# Nanobody substitutions against a DUF6193 family protein

The target is a DUF6193 family natural product biosynthesis protein from Streptomycetaceae.

Target sequence: MAWGWTADLDQVVRATAAWTGGAGLEETKAHASFIQFRPWALDHEREPFGVVELTWRVKLDLIHMPPYDHPRANALLAAAYAQPVLRQLMPVNSHFNLWFSTSVEEIWKRRIGYVICPHHEGLYEVGNEGRLVARTETPEEAVAFVVTALPEGLGPAS

Starting nanobody, numbered sequentially rather than by an antibody scheme: QLQLVESGGGLVQAGGSLRLSCTASGSPTMMGWFRQGPGKEREFVASIIISSGRTYYVDSVKGRFTISRDNAKNTLYLQMNSLKSEDTAVYYCAAVTRRGGVFSVHWGKGTRVTVSS

Structure prediction before any mutation:
């Protein structure tokens, strides 16, 4: 069976959790053979960062590895990462669709803003509750729509 | 600071037309119209991507509303035809600017549109 984004991310998160629970990177490699001395892993061991930042760093590293390398989905995640307001939210993927949660515990229940789907014809579809808002030619333009949907004064996911 | 000045709202009978205008003082990358009806959340109506000229509409206004921009005058328009009572709302102009890769959203003060039956 082919691997999905969600299943592989769960494996990486479990290995990372074992690592953050006091295990060194060498012990973590025994549990997850694809975890190397990645830059985010070394930074986290030196000075642990929260689950939101960890999630972003893991996702941004994994999108360059087969079979997860999907150029338009990767470009979309990178475009979202450039926005300070989005970096403080939990990035959530449903297949290749990207959306954001204000909750670190119940990420599926606290969606905020629009959902972006990399369309197979080279466009990015931006939607709100199943309703199309825009189709953009660049991931940056799609991300701009998401930012317009966010309330003022939005704080970090909690 | 980018300034947005809306005009063109008013009272109109169902089936009538109005044209909204929004004058921007800066160089946005994207502009659009949003509306907020009584007791409702603000919703997307229409947008235009400045670089490509591509336009987008919410389904409920397709074929009735047309968004356009006069690049020489930095003015955004919304031509609203075949108006319905459901179109009654405060209409807001929005503009997105980009600086150092970071987007900032700017809102106008709104212009009221009332469609009487």
């Amino acid at each position: 069976m082919a691997w999905g984004w969600t299943a592989d991310l769960d494996q990486v998160v479990r290995a990372t959790a074992a690592w953050t629970g006091g295990a060194g990177l060498e012990e973590t490699k025994a549990h997850a053979s694809f975890i190397q001395f990645r830059p985010w892993a070394l930074d986290h061991e030196r000075e642990p960062f929260g689950v939101v930042e960890l999630t972003w760093r893991v996702k941004l590293d994994l999108i360059h590895m087969p079979p997860y390398d999907h150029p338009r989905a990767n470009a979309l995640l990178a475009a979202a990462y450039a926005q300070p307001v989005l970096r403080q939210l939990m990035p959530v993927n449903s297949h290749f669709n990207l959306w954001f949660s204000t909750s670190v515990e119940e990420i599926w229940k606290r969606r905020i803003g629009y959902v972006i789907c990399p369309h197979h014809e080279g466009l990015y579809e931006v939607g709100n509750e199943g309703r199309l808002v825009a189709r953009t030619e660049t991931p940056e333009e799609a991300v701009a729509f998401v930012v317009t949907a966010l309330p003022e004064g939005l704080g970090p996911a909690s | 600071q980018l300034q947005l000045v809306e005009s063109g709202g008013g009272l109109v009978q169902a089936g009538g037309s109005l044209r909204l205008s929004c004058t921007a003082s800066g160089s946005p990358t994207m502009m659009g119209w949003f509306r907020q009806g009584p007791g409702k959340e603000r919703e997307f109506v229409a947008s235009i991507i400045i670089s490509s000229g591509r336009t987008y509409y919410v389904d409920s206004v397709k074929g009735r509303f047309t968004i356009s921009r006069d690049n020489a005058k930095n003015t955004l328009y919304l031509q609203m035809n075949s108006l319905k009572s459901e179109d009654t709302a405060v209409y807001y102009c929005a503009a997105v600017t980009r600086r150092g890769g970071v987007f900032s959203v700017h809102w106008g003060k709104g212009t009221r549109v009332t469609v009487s039956s």

All structures and outcomes here are computed predictions that only experiments could confirm.

## Step 1: S51H+V96T+F103L

Binder S51 grazes target E141, and binder V96 grazes the target's helical A144 and T148. Binder F103 packs against target Q83, E140, V143 and A144, with a backbone hydrogen bond to Q83. The variant scores below the starting design, which remains the incumbent. No reliable pose emerges, and the loss cannot be assigned to any one substitution.

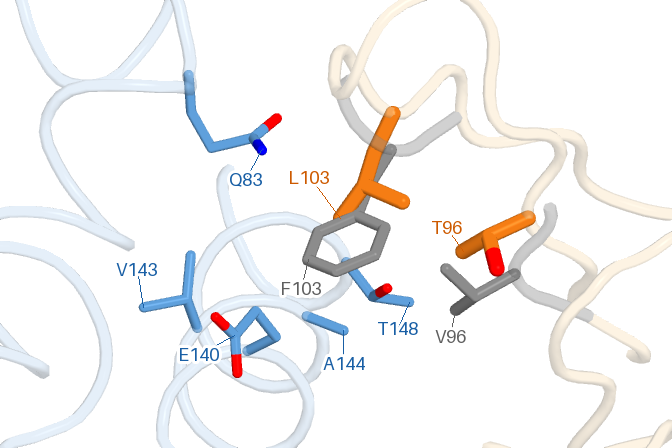
F103L and V96T near target Q83, E140, V143, A144 and T148, with old side chains gray, new ones orange and target residues blue. Only one of the repeated predictions is pictured each time, with dashes for its possible hydrogen bonds; a bond that most other predictions lack is treated as absent in the text.

## Step 2: Y56F+V96I

Binder Y56 rests on target strand residues A134 and R135 and hydrogen-bonds to the R135 backbone, while binder V96 only brushes the helix. This pair scores below the incumbent, with no dependable pose. Removing the tyrosine hydroxyl may cost the hydrogen bond, although the bulkier isoleucine could also be responsible.

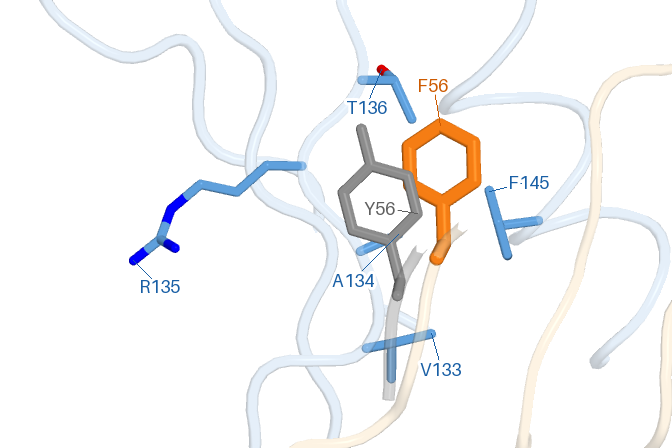
Y56F beside target V133 to T136 and F145.

## Step 3: F103L

Leucine replaces the binder ring that lies between target loop residue Q83 and the helix bearing V143 and A144. The result scores below the incumbent and cannot be placed confidently. In this background, the interface may depend on the larger ring's packing.

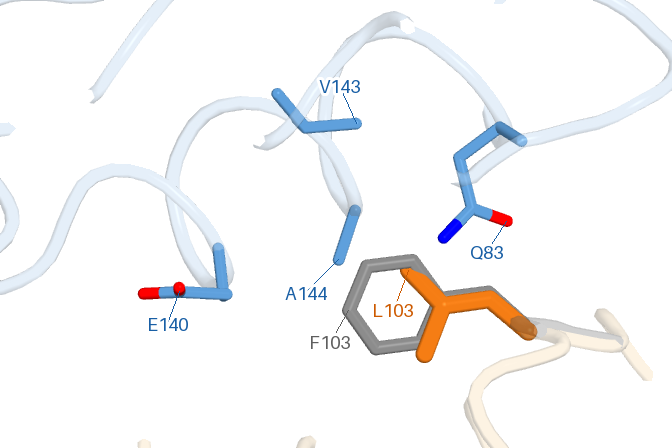
F103L laid onto the earlier pose, near target Q83, E140, V143 and A144.

## Step 4: V96Y+V102H+F103L

Two binder valines grow into rings alongside the leucine substitution. V96 lightly touches target A144 and T148, and V102 sits against target P84. The incumbent scores above this variant, whose pose is uncertain. F103L already costs something alone here, so the effects of the new rings remain unresolved.

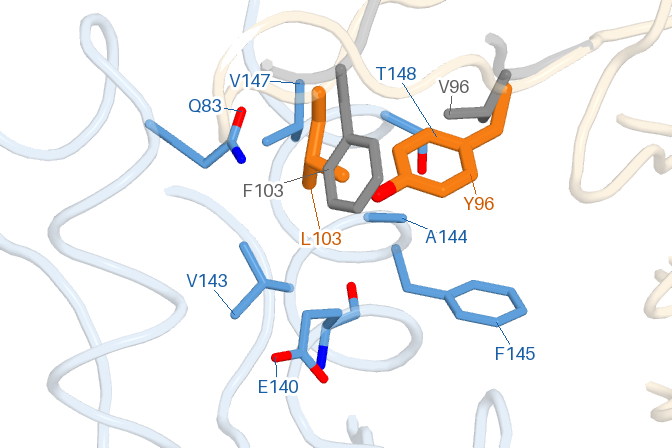
F103L and V96Y laid onto the earlier pose, with target residues including Q83, A144 and T148.

## Step 5: T29I+S51R

Binder T29 has no lasting target contact, and S51 just reaches target E141. The pair scores above the incumbent and is carried forward.

Neither new side chain makes a steady contact. Elsewhere, binder F34 gains packing against target T148, and binder F44 and Y56 meet target F145 as binder I49 leaves it. The nanobody may settle differently, but contacts at the substituted sites do not explain the gain.

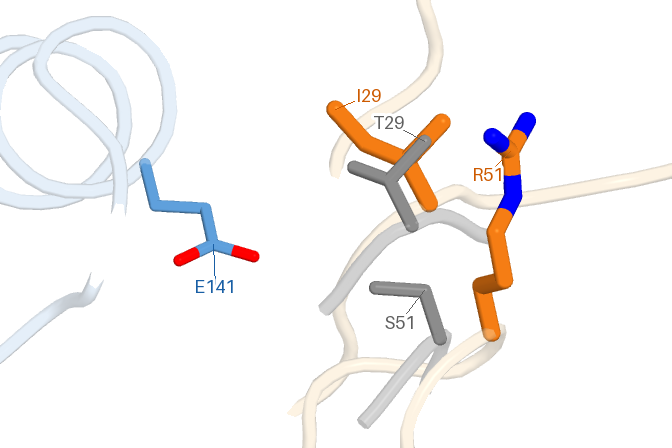
S51R and T29I, shown with target E141.

## Step 6: S52T+R54S+S104T

Binder R54 packs against target loop residue E137 and forms a salt bridge with it. Binder S52 and S104 have no regular partners. Scoring above the incumbent, this variant takes its place.

S54 and T104 make no steady contact, and T52 only skims target E137. Binder R51, however, now forms salt bridges with target E137 and E141, and binder I49 returns to target F145. Removing one arginine plausibly frees the acidic patch for another that reaches both glutamates, though no substitution is isolated.

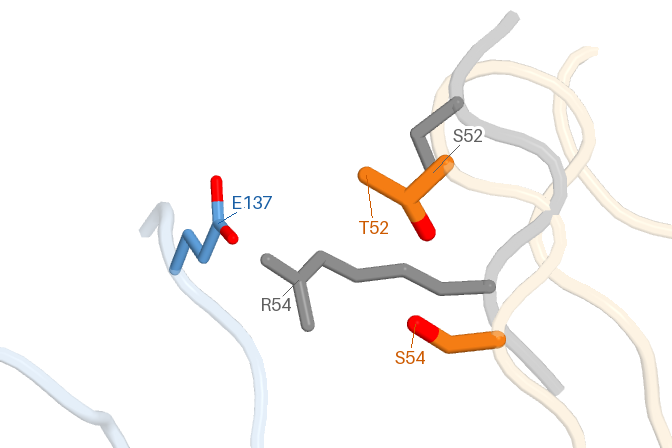
R54S and S52T near target E137.

## Step 7: M30V+R51S+F103W

Binder M30 lies against target A144 and F145, R51 pairs with the two target glutamates, and F103 sits between target Q83 and the helix. The combination scores far below the incumbent and yields no credible pose. Serine cannot keep the salt bridges, valine has less reach than methionine, and tryptophan may crowd its site. Any of these could contribute.

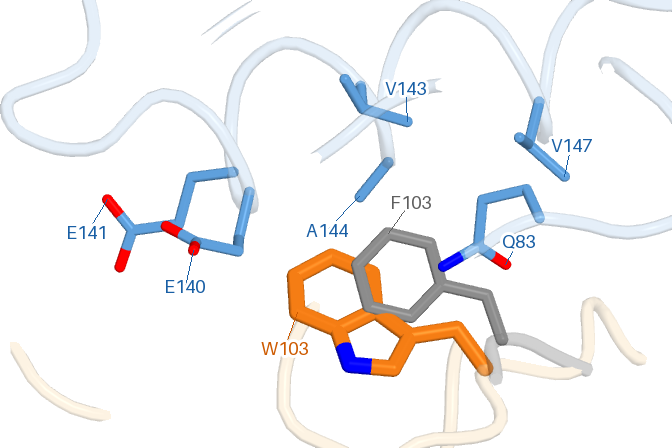
F103W laid onto the earlier pose, among target residues including Q83, E140, V143 and A144.

## Step 8: R51H+F103Y

Histidine replaces the binder arginine that bridges target E137 and E141, and the binder ring beside target V143 gains a hydroxyl. This design scores far below the incumbent, its placement unresolved. Shorter and mostly uncharged, histidine is probably a poor partner for the glutamates. A hydroxyl near nonpolar side chains may add its own penalty.

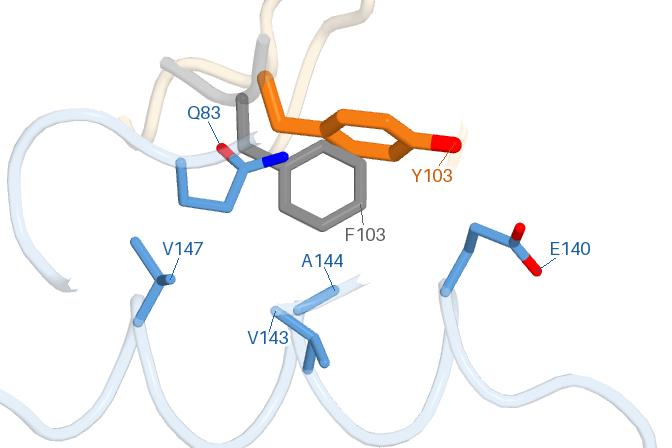
F103Y laid onto the earlier pose, near target Q83, E140, V143, A144 and V147.

## Step 9: M30K+V102S+V105Y

Three hydrophobic binder residues change: M30 on target A144 and F145, V102 on target P84, and V105 on target V147 and T148. The incumbent scores far above the result, for which no trustworthy pose appears. Charge, polarity and bulk arrive together at largely nonpolar contacts, so the cause cannot be narrowed down.

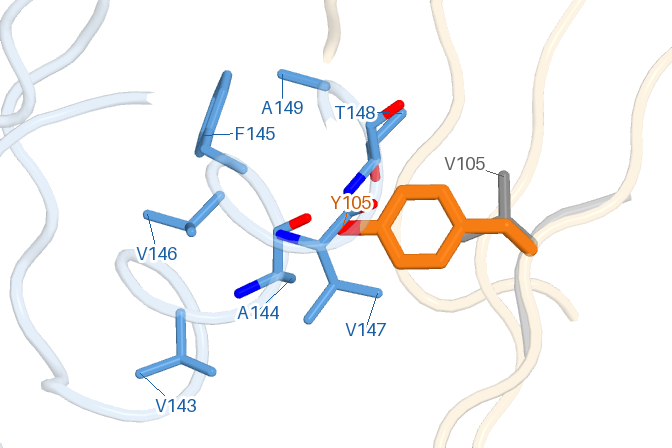
V105Y laid onto the earlier pose, beside target V143 to A149.

## Step 10: S47G

Binder S47 touches the ring of target F145, and glycine removes its side chain. The variant scores below the incumbent. G47 has no steady contact, although binder F44 picks up packing against F145. Even a small side chain seems to fill useful space here.

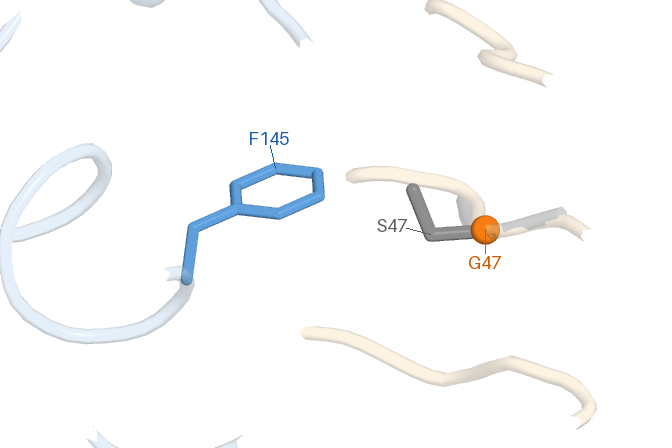
S47G next to target F145.

## Step 11: S47D

The same binder serine against target F145 becomes aspartate. This substitution scores far below the incumbent and leaves the pose undetermined. A carboxylate is probably costly to bury against an aromatic ring. Together with the glycine result, this suggests a preference for a small, neutral side chain.

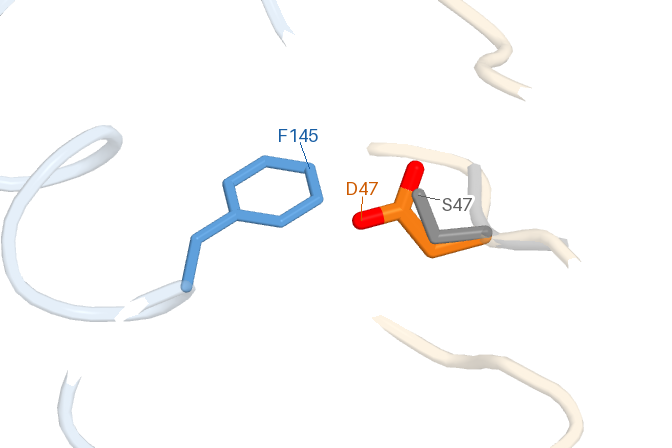
S47D laid onto the earlier pose, beside target F145.

## Step 12: F103N

A small polar amide replaces the binder ring that contacts target Q83, E140, V143 and A144. The design scores far below the incumbent, without a reliable pose. Asparagine likely gives up hydrophobic packing and finds too few polar partners to make up for shedding water.

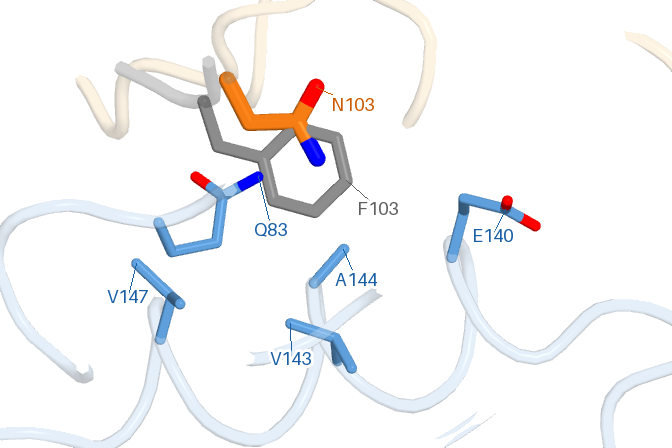
F103N laid onto the earlier pose, near target Q83, E140, V143, A144 and V147.

## Step 13: F103L

Binder F103, still against target Q83, E140, V143 and A144, becomes leucine in a design carrying the substitutions of steps 5 and 6. It scores above the incumbent and is kept.

L103 retains the backbone hydrogen bond to Q83 and packing on Q83, V143 and A144, but not E140. Binder F44 regains target F145, while binder Y56 loses a contact with target V133.

The same substitution scores below the incumbent in step 3, so its value depends on background. Perhaps the R51 salt bridges now hold the nanobody where a smaller hydrophobic side chain fits well, but the contacts do not settle this.

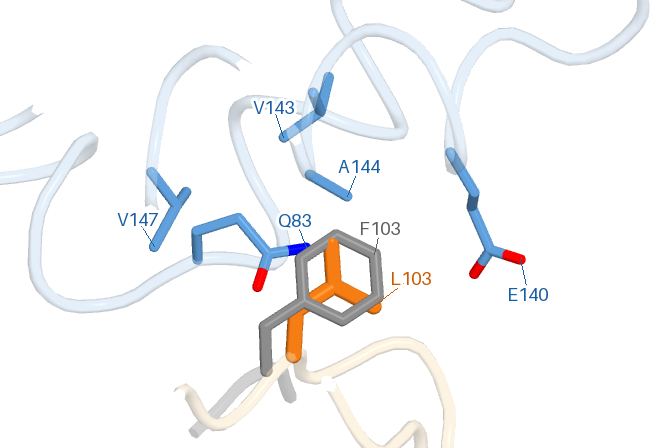
F103L among target Q83, E140, V143, A144 and V147.

## Step 14: Y56H

Binder Y56 packs against target A134, R135 and F145 and hydrogen-bonds to the R135 backbone. Histidine scores about level with the incumbent, so tyrosine stays. H56 keeps A134 and F145 but loses both interactions with R135. Ring packing may therefore matter more than the hydrogen bond, which weakens the hydroxyl explanation for step 2.

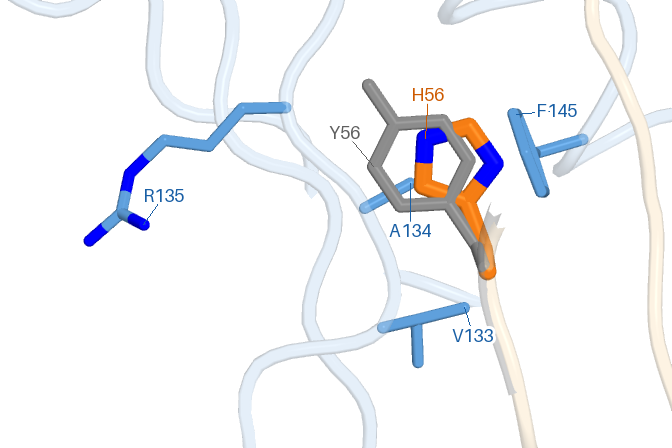
Y56H beside target V133, A134, R135 and F145.

## Step 15: G101T+L103V

Binder G101 and L103 both make backbone hydrogen bonds to target Q83, and L103 also packs against target Q83, V143 and A144. The pair scores far below the incumbent.

Both hydrogen bonds survive, but V103 packs only against A144. Binder F44 loses target F145 and binder I49 loses target E141, while binder Y56 regains target V133. Valine is probably too short for the site, though threonine may also strain a loop shape that glycine allows.

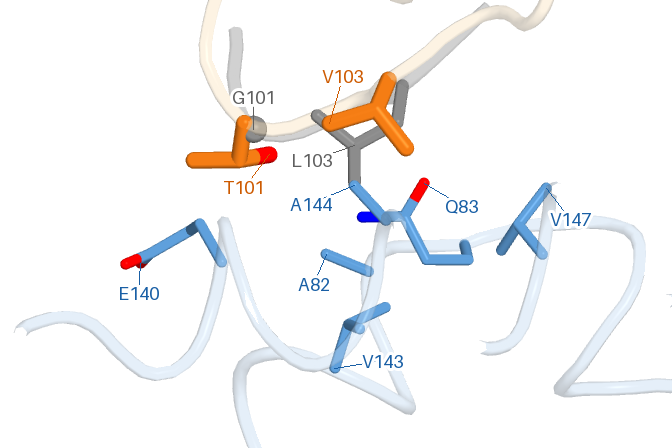
L103V and G101T near target A82, Q83, E140, V143, A144 and V147.

## Final design: T29I+S51R+S52T+R54S+F103L+S104T

The step 13 design is the best overall. It scores far above the start, and its interface is predicted with confidence.

Final sequence: QLQLVESGGGLVQAGGSLRLSCTASGSPIMMGWFRQGPGKEREFVASIIIRTGSTYYVDSVKGRFTISRDNAKNTLYLQMNSLKSEDTAVYYCAAVTRRGGVLTVHWGKGTRVTVSS

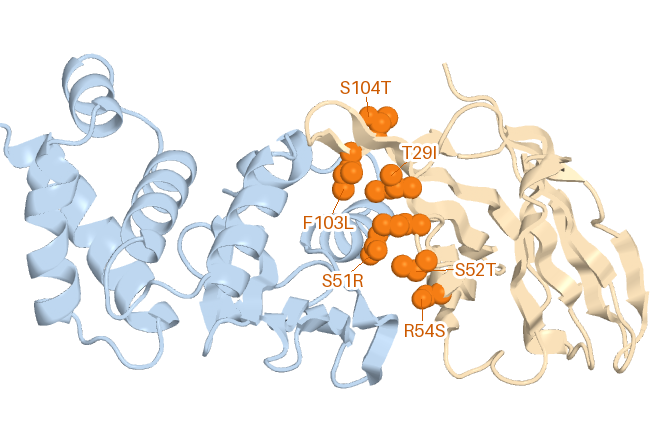
The final complex, with the target pale blue, the binder pale orange and side chains that differ from the start as orange spheres.

## What this target wants from a binder

The predictions favor hydrophobic cover for the target helix from V143 to T148, supplied by binder M30, F34, F44, I49, V96, L103 and V105. Position 103 does best with a medium-sized hydrophobic side chain: leucine in the final background, phenylalanine in the starting one. Backbone hydrogen bonds tie binder positions 101 and 103 to target Q83.

Around target F145, the models favor small, neutral serine at binder position 47 and accept either tyrosine or histidine at 56. Arginine at binder position 51 complements target E137 and E141. Binder R42, D59 and R98 form further modelled salt bridges with target E152, R131 and E140, respectively, though no step tests them.

The predictions argue against glycine or aspartate at binder position 47 and asparagine at 103. Replacing R51 or M30, enlarging V105, and placing tryptophan, tyrosine or valine at 103 also look unfavorable, but that evidence comes only from combined substitutions.